A minibinder against an Acidobacteriota S9 peptidase

The starting design is an 85-residue minibinder that lays four strands across a largely helical surface of its target, a peptidase S9 prolyl oligopeptidase catalytic domain-containing protein from Acidobacteriota. All structures and binding effects described here are computed, and none has been measured.

Target sequence: MRPAVLALTVALAFSAPSRPLHSQTPATTTQTGRGSEPGEIVQRTPDFDRQLQQQAETDKTWRKASEGIMQMDKITYRSKVGDMDIPAFVFQPLKVRGAKGHPAIVWVHENIRGHLYEHYIPYVREAAAKGYIVIAPEYRGSTGYGKAFYDAIDYGGSEVDDVVTAFDVLKSKYPQVDPSRIGIIGWSHGGMITLLSIFRNPAMFKAAVAMVPVTNLFQRLAWKGVERQHQAIDPQNRYGGLPHERQDVYKDRSPVYNVDKLQIPLYVGVTRNDQDVNIEEDMQLVDALRARKPHLAETMVYDNPPGGHTFDRRVDPKTWQPENTREQRDSWNRVWTFLDWNLDPFHDASSSAVSTSSTRQQR

Starting binder: MSEELEEFYEEALKLVKEKIEELKKKYDIEKVYLIDFENKFTAFIRAREKKDGKKRKAYMFRLAFTLDKGKIIIDSLVFPGKGRK

Predicted complex (target, then binder):
Amino acid sequence: MRPAVLALTVALAFSAPSRPLHSQTPATTTQTGRGSEPGEIVQRTPDFDRQLQQQAETDKTWRKASEGIMQMDKITYRSKVGDMDIPAFVFQPLKVRGAKGHPAIVWVHENIRGHLYEHYIPYVREAAAKGYIVIAPEYRGSTGYGKAFYDAIDYGGSEVDDVVTAFDVLKSKYPQVDPSRIGIIGWSHGGMITLLSIFRNPAMFKAAVAMVPVTNLFQRLAWKGVERQHQAIDPQNRYGGLPHERQDVYKDRSPVYNVDKLQIPLYVGVTRNDQDVNIEEDMQLVDALRARKPHLAETMVYDNPPGGHTFDRRVDPKTWQPENTREQRDSWNRVWTFLDWNLDPFHDASSSAVSTSSTRQQR
Amino acid sequence: MSEELEEFYEEALKLVKEKIEELKKKYDIEKVYLIDFENKFTAFIRAREKKDGKKRKAYMFRLAFTLDKGKIIIDSLVFPGKGRK
Repeated sequence: MRPAVLALTVALAFSAPSRPLHSQTPATTTQTGRGSEPGEIVQRTPDFDRQLQQQAETDKTWRKASEGIMQMDKITYRSKVGDMDIPAFVFQPLKVRGAKGHPAIVWVHENIRGHLYEHYIPYVREAAAKGYIVIAPEYRGSTGYGKAFYDAIDYGGSEVDDVVTAFDVLKSKYPQVDPSRIGIIGWSHGGMITLLSIFRNPAMFKAAVAMVPVTNLFQRLAWKGVERQHQAIDPQNRYGGLPHERQDVYKDRSPVYNVDKLQIPLYVGVTRNDQDVNIEEDMQLVDALRARKPHLAETMVYDNPPGGHTFDRRVDPKTWQPENTREQRDSWNRVWTFLDWNLDPFHDASSSAVSTSSTRQQR
Repeated sequence: MSEELEEFYEEALKLVKEKIEELKKKYDIEKVYLIDFENKFTAFIRAREKKDGKKRKAYMFRLAFTLDKGKIIIDSLVFPGKGRK
């Protein structure tokens, strides 16, 4: 009667960790041109020392949120592209299975100048409770690692290789991970990276989830107006030109033009009230997947969930409890059902099929 | 663990057992996995149609229970099937 996978423990019954550092949302580290002269836009250099301090506090919050629930390591690995060392979080169940006993998830955070936000805490905890090992890369351009790393941003370019390298790290350094059961999940910009990762490496991941992804750089720039179009040749965006000058780069880095490369199960979730990635952009991807890959792709469109772009990541910053809105519960239930079906986290591949006494499982 | 959580897990388990007996009428139950974690309890039930034949269809029935403000919320899905929309 003992399921081998359900030997995982929820070890949360003990003394709570000391109060988490709830204020770990990044302080605004960039400034607009406001407060100079009327009508003048003044570029502001980020406070990189404050970013370093804020990331140290975020790391402490993650460590406190992990106590008694999961193992947490902060590691660094060399990207397969360039001389770039990538910081990453690795989370494991408290009780680690034997060789190839675990599936894994590459967890791709949102924002081009973002980090592994604390609002992911309840969901990473749930992944570990199910038996997933999670690696969350801070791909190039993420905040908290200094100016050189911040400036290394490569929108849809080398940042994808940084994330894909995490697969190789799991395979080479974590013998408890089954490399045939590694999935990938990402949001917004991390959703774009997720899609590009699986399109450029069509046999690598077992399954993927892209939530509210950036999908079409042509449409994004057209929607943003002339100022944003000039920013497209900015070194920080690294497209090397405007869309009419570099159509090859814009097509290569826009998931919507790469749908035919899909070879694995994919779940996409989007919302119509998204103010950061317009629904028109995302519906192009959704419609293409439904038309050309209906046997691999599952898509869900939410009309008006509270939070819009962030609806599935709304948590109490003091307790890390989800809001549990109807749409948030539905979305995560569908996402977990999809991942658990494809990756089978309850199956301990290291466990022999040996006839043994059953142990009653209550937890 | 609080008494409220223990009562929640016990009630969720009871409801999962009832669902399993219902499913046994049409399916062979292959595996049942149960996860209790904080205010959540989830059952992942792999089953196959009872019919003899090649390529008997496999399904996953998922019951997800959430304890929210003293109330038990139940969300269910089946895969493959209607839960994919």

The binder's M60, L77 and F79 cover the target helix bearing N333, R334, T337 and W341. Its first strand reaches target I69, K130 and F346, while its E38, K40 and D75 form salt bridges with target R125, E126 and R329, respectively. Each round makes replacements in the parent sequence, meaning the best binder so far.

Round 1 tries F37Y+L77Q. F37 rests against target I69 and R125, and L77 against target N333 and R334. The pair ranks far worse and is dropped. Y37 lies along target R125, E126 and A129 but leaves I69, while Q77 only grazes its helix. Added polarity may spoil the packing at either site.

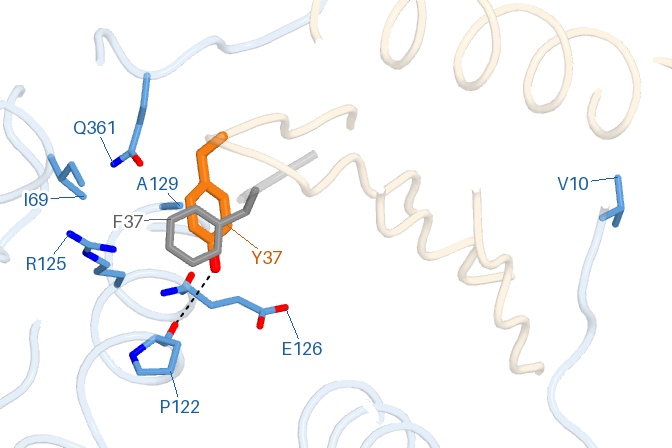
F37Y, with the old side chain gray, the new one orange and target residues, including I69, R125, E126 and A129, blue. In every panel, a dashed line is a polar contact in that particular model; some don't hold up in repeat predictions, and the text doesn't count them.

Round 2 makes Y59M+D75Q, where Y59 brushes target W341 and D75 pairs with target R329. Predicted binding is greatly reduced, so the parent sequence stays. M59 remains marginal, and Q75 touches R329 without a salt bridge. The lost charge pair is the likelier cause, though it is not tested alone.

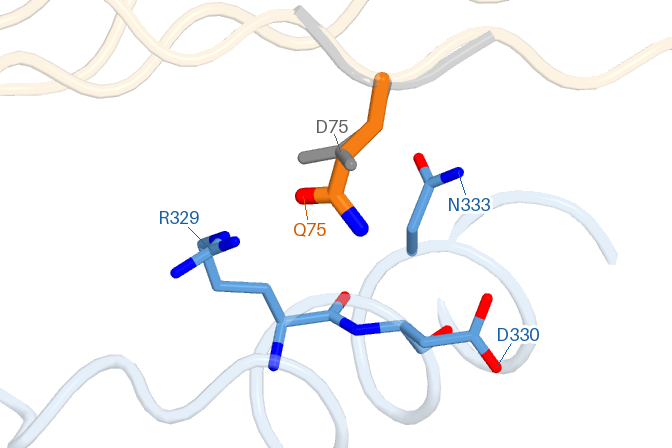
D75Q beside target R329, D330 and N333.

In round 3, I35L+K82R alters an isoleucine touching target K130 and F346 and a loop lysine with no stable partner. This ranks better and becomes the parent sequence. The binder shifts, L35 settles against target A129 and K130, and R82 hydrogen-bonds to the backbone of target P294. Leucine's different branching or arginine's longer reach could account for the gain.

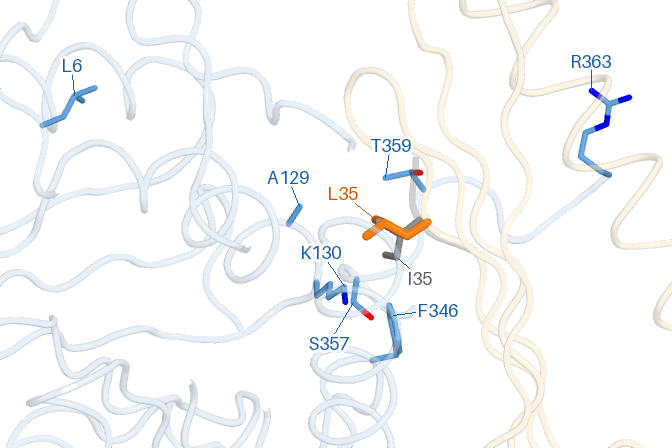
I35L among target A129, K130 and F346.

Round 4, L77K+R82H, changes that arginine at target P294 and the leucine over target N333 and R334. The predicted effect is strongly negative, and neither is kept. The binder docks differently, with K77 forming a salt bridge to target E298 and H82 reaching target R181 and N342. A charge at position 77 may be poorly tolerated against the helix, although losing the arginine could also contribute.

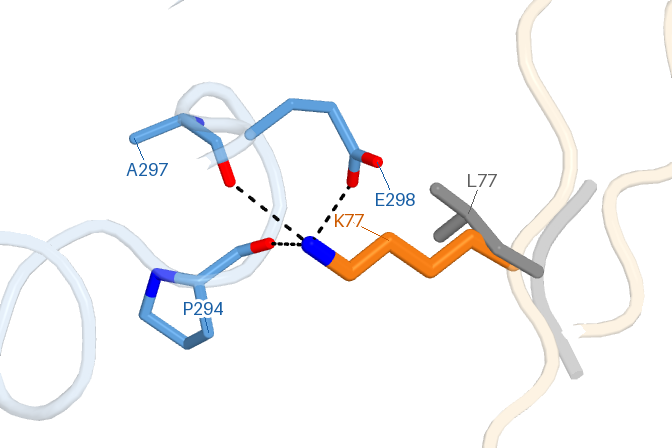
L77K near target P294, A297 and E298, with the old binder overlaid on the new pose.

Round 5 tests R62Y alone. R62 contacts target W336 and T337 and pairs with D340, but also sits near the target's positive K130. The replacement is predicted to improve binding and is carried forward. Y62 hydrogen-bonds to K130 and lies against N333, W336 and T337, while binder K31 gains a salt bridge to target D344. Trading repulsion for a hydrogen bond plausibly outweighs the lost pairing with D340.

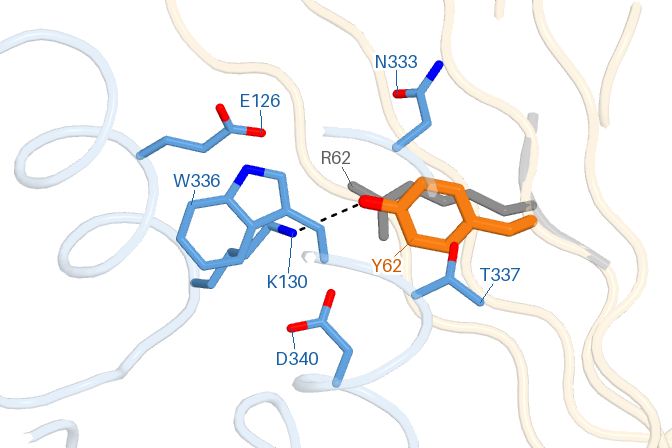
R62Y with target K130, N333, W336, T337 and D340.

Round 6 brings D36V+F79Y. D36 has no consistent contact at this stage, and F79 leans on target T337 and W341. The variant ranks worse and is set aside. V36 also lacks a partner, while Y79 adds target F338 and a hydrogen bond to target E298. However, binder K31 loses target D344 and binder Y62 loses target T337, so the accompanying shift may cost more than it gains.

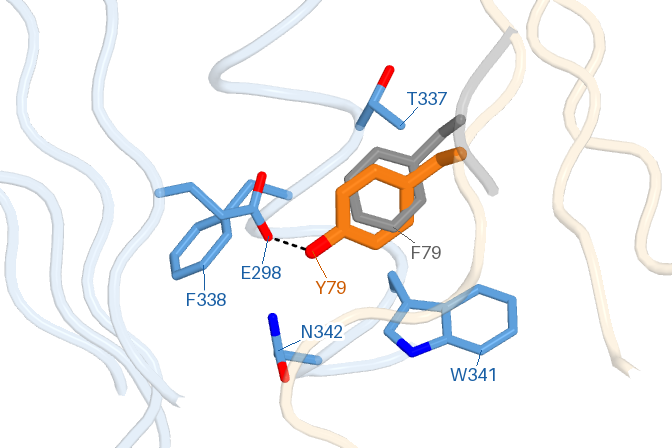
F79Y amid target E298, T337, F338 and W341.

Round 7 combines F44G+L77V. F44 lies against target D340, W341 and F346, and L77 still covers target N333 and R334. Predicted binding is improved, and both enter the parent sequence. G44 makes no lasting contact, but V77 adds target T337, and binder Y33 and R46 both engage target D344. Removing the ring may make room for these polar contacts, or valine may fit the helix better; the two effects cannot be separated.

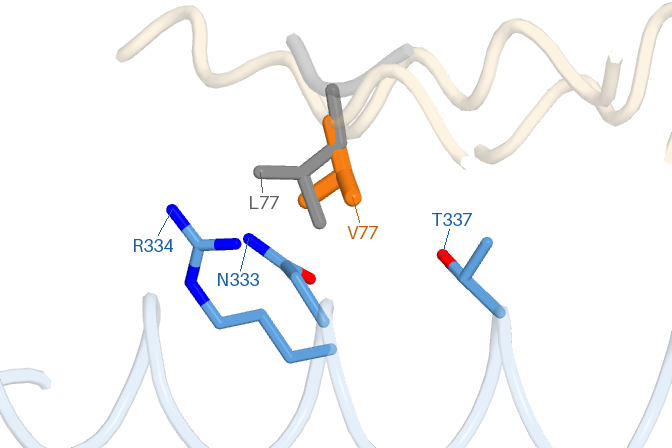
L77V against target N333, R334 and T337.

In round 8, L5I+E38D changes a helix residue without target contacts and the glutamate that touches target L6 and pairs with target R125. Predicted binding is essentially unchanged, and the parent sequence stands. I5 stays unengaged, while D38 hydrogen-bonds to target Q321 and binder R84 to the backbone of target W341, perhaps offsetting the lost salt bridge.

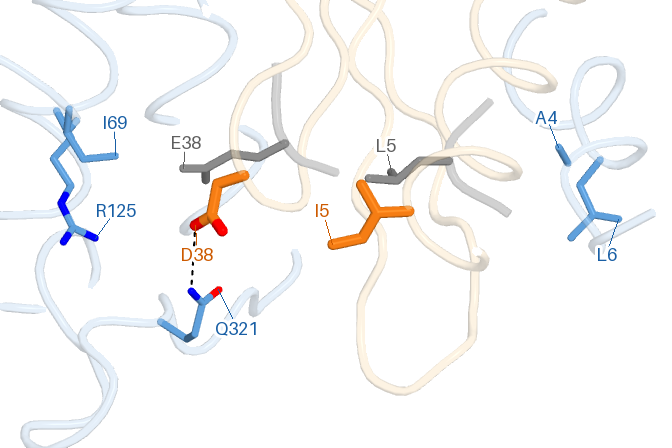
L5I+E38D with target L6, I69, R125 and Q321.

Round 9, E38Q+D68Q, neutralizes the same partner of target R125 and an aspartate that skims target N324. It ranks about level and is not adopted. Q38 loses the salt bridge, while Q68 hydrogen-bonds to N324 and the backbone of target E323. The pairing with R125 again appears replaceable.

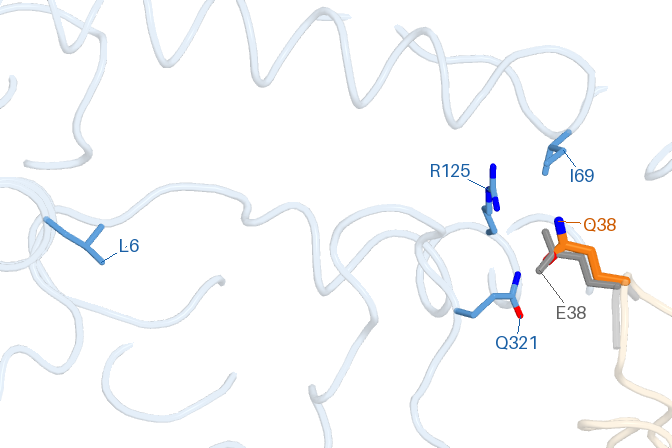
E38Q near target L6, I69, R125 and Q321.

Round 10 applies L35M+F37L. L35 touches target A129, K130 and F346, and F37 spans target I69, R125, E126 and A129. The predicted effect is neutral, leaving the parent sequence in place. Together M35 and L37 cover the same residues, which suggests that this patch accepts several hydrophobic shapes.

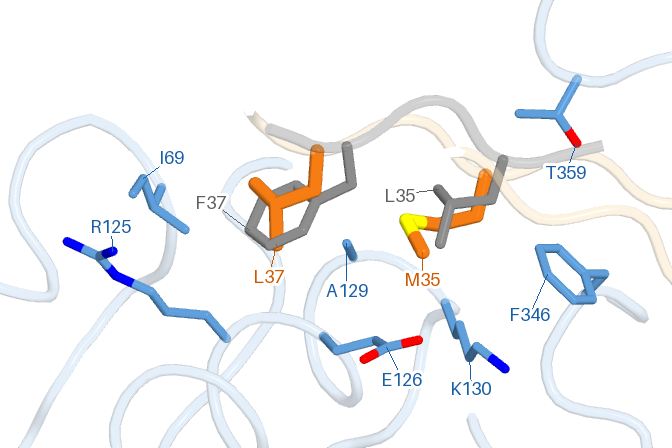
L35M+F37L beside target I69, R125, E126, A129, K130 and F346.

Round 11 makes E6S, at a binder helix position with no steady partner. The ranking hardly moves, and E6 stays. Serine finds no partner either, which probably explains the indifference.

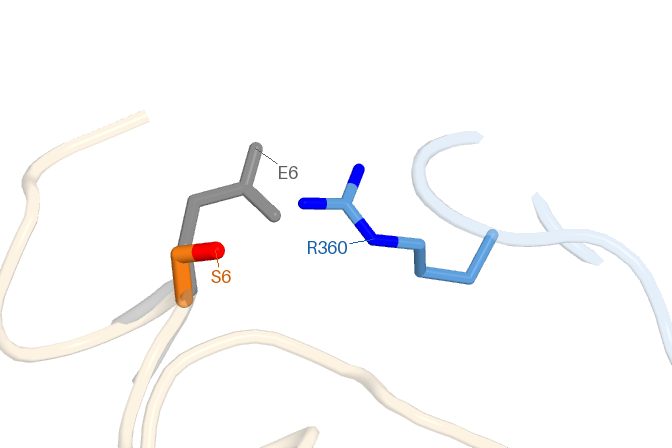
E6S with target R360.

Round 12 tries L34N+R82N. L34 grazes target F346 and S358, while R82 bonds to target P294 and E298. Predicted binding is about the same, and neither replacement is retained. N34 hydrogen-bonds to the backbone of target Q362, and N82 just brushes target W341. Either the new bond compensates or the arginine's contacts matter little.

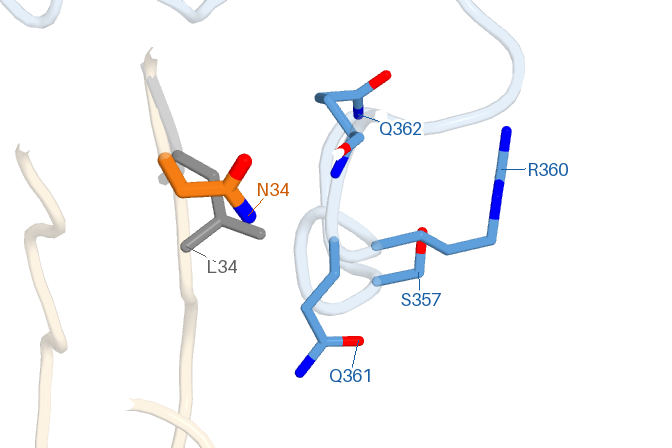
L34N near target S357, R360, Q361 and Q362.

In round 13, D36P replaces an aspartate that now pairs with target R360. The variant ranks alongside the parent sequence, which is kept. Proline makes no persistent contact. The salt bridge to this target loop comes and goes between models, so it probably contributes little.

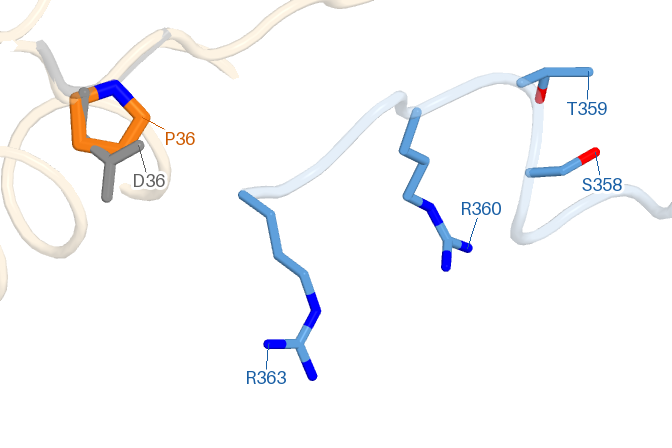
D36P beside target S358, T359, R360 and R363.

Round 14, E4P+K85R, changes residues near the binder's ends, neither in steady contact with the target. There is no appreciable predicted effect, and both are left behind. The new side chains are equally unengaged, consistent with positions outside the interface.

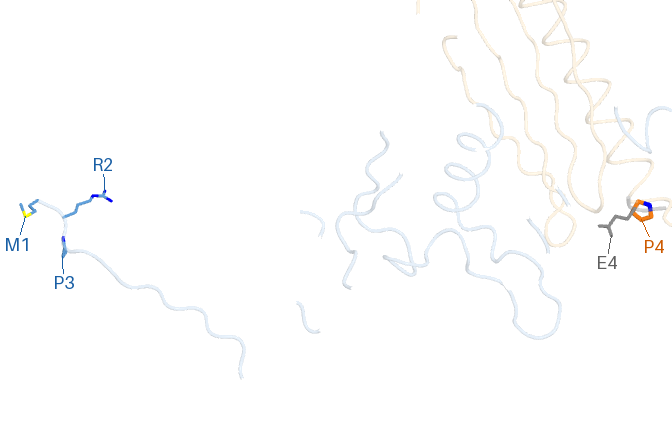
E4P with target M1, R2 and P3.

Round 15 tests K31R at the lysine paired with target D344. Predicted binding is effectively unchanged, so lysine remains. Arginine makes the same salt bridge, suggesting that either positive side chain serves.

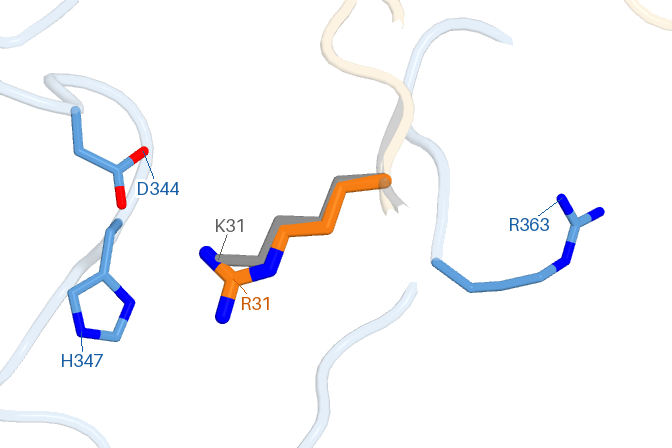
K31R near target D344, H347 and R363.

The best design overall is the one from round 7, carrying I35L+F44G+R62Y+L77V+K82R. It ranks far better than the start, and its interface is predicted with confidence.

Final binder: MSEELEEFYEEALKLVKEKIEELKKKYDIEKVYLLDFENKFTAGIRAREKKDGKKRKAYMFYLAFTLDKGKIIIDSVVFPGRGRK

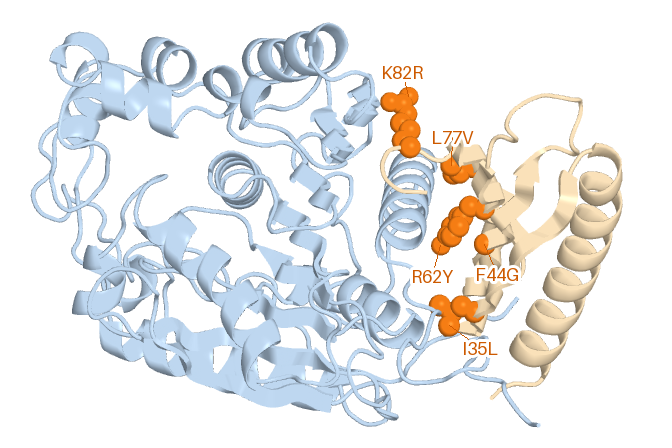
The final complex, with the target pale blue, the binder pale orange and side chains that differ from the start as orange spheres.

Against this target, the predictions favor a hydrophobic strand face over the helix running through N333 and W341, supplied by binder M60, F79 and a compact V77. They prefer tyrosine to arginine at binder position 62, beside target K130. Binder positions 35 and 37 suit hydrophobic side chains, with some freedom of shape, and glycine at 44 is favored at least in combination with V77.

Around that core, the models favor an acid at binder position 75 facing target R329, and positive residues at 31 and 46, together with Y33, facing target D344. The salt bridges from binder positions 36, 38 and 82 look negotiable. The binder changes to avoid are a polar or charged residue at 77, loss of the charge at 75, and tyrosine at 37 or 79, bearing in mind that each is predicted to impair binding as part of a pair and none is tested alone.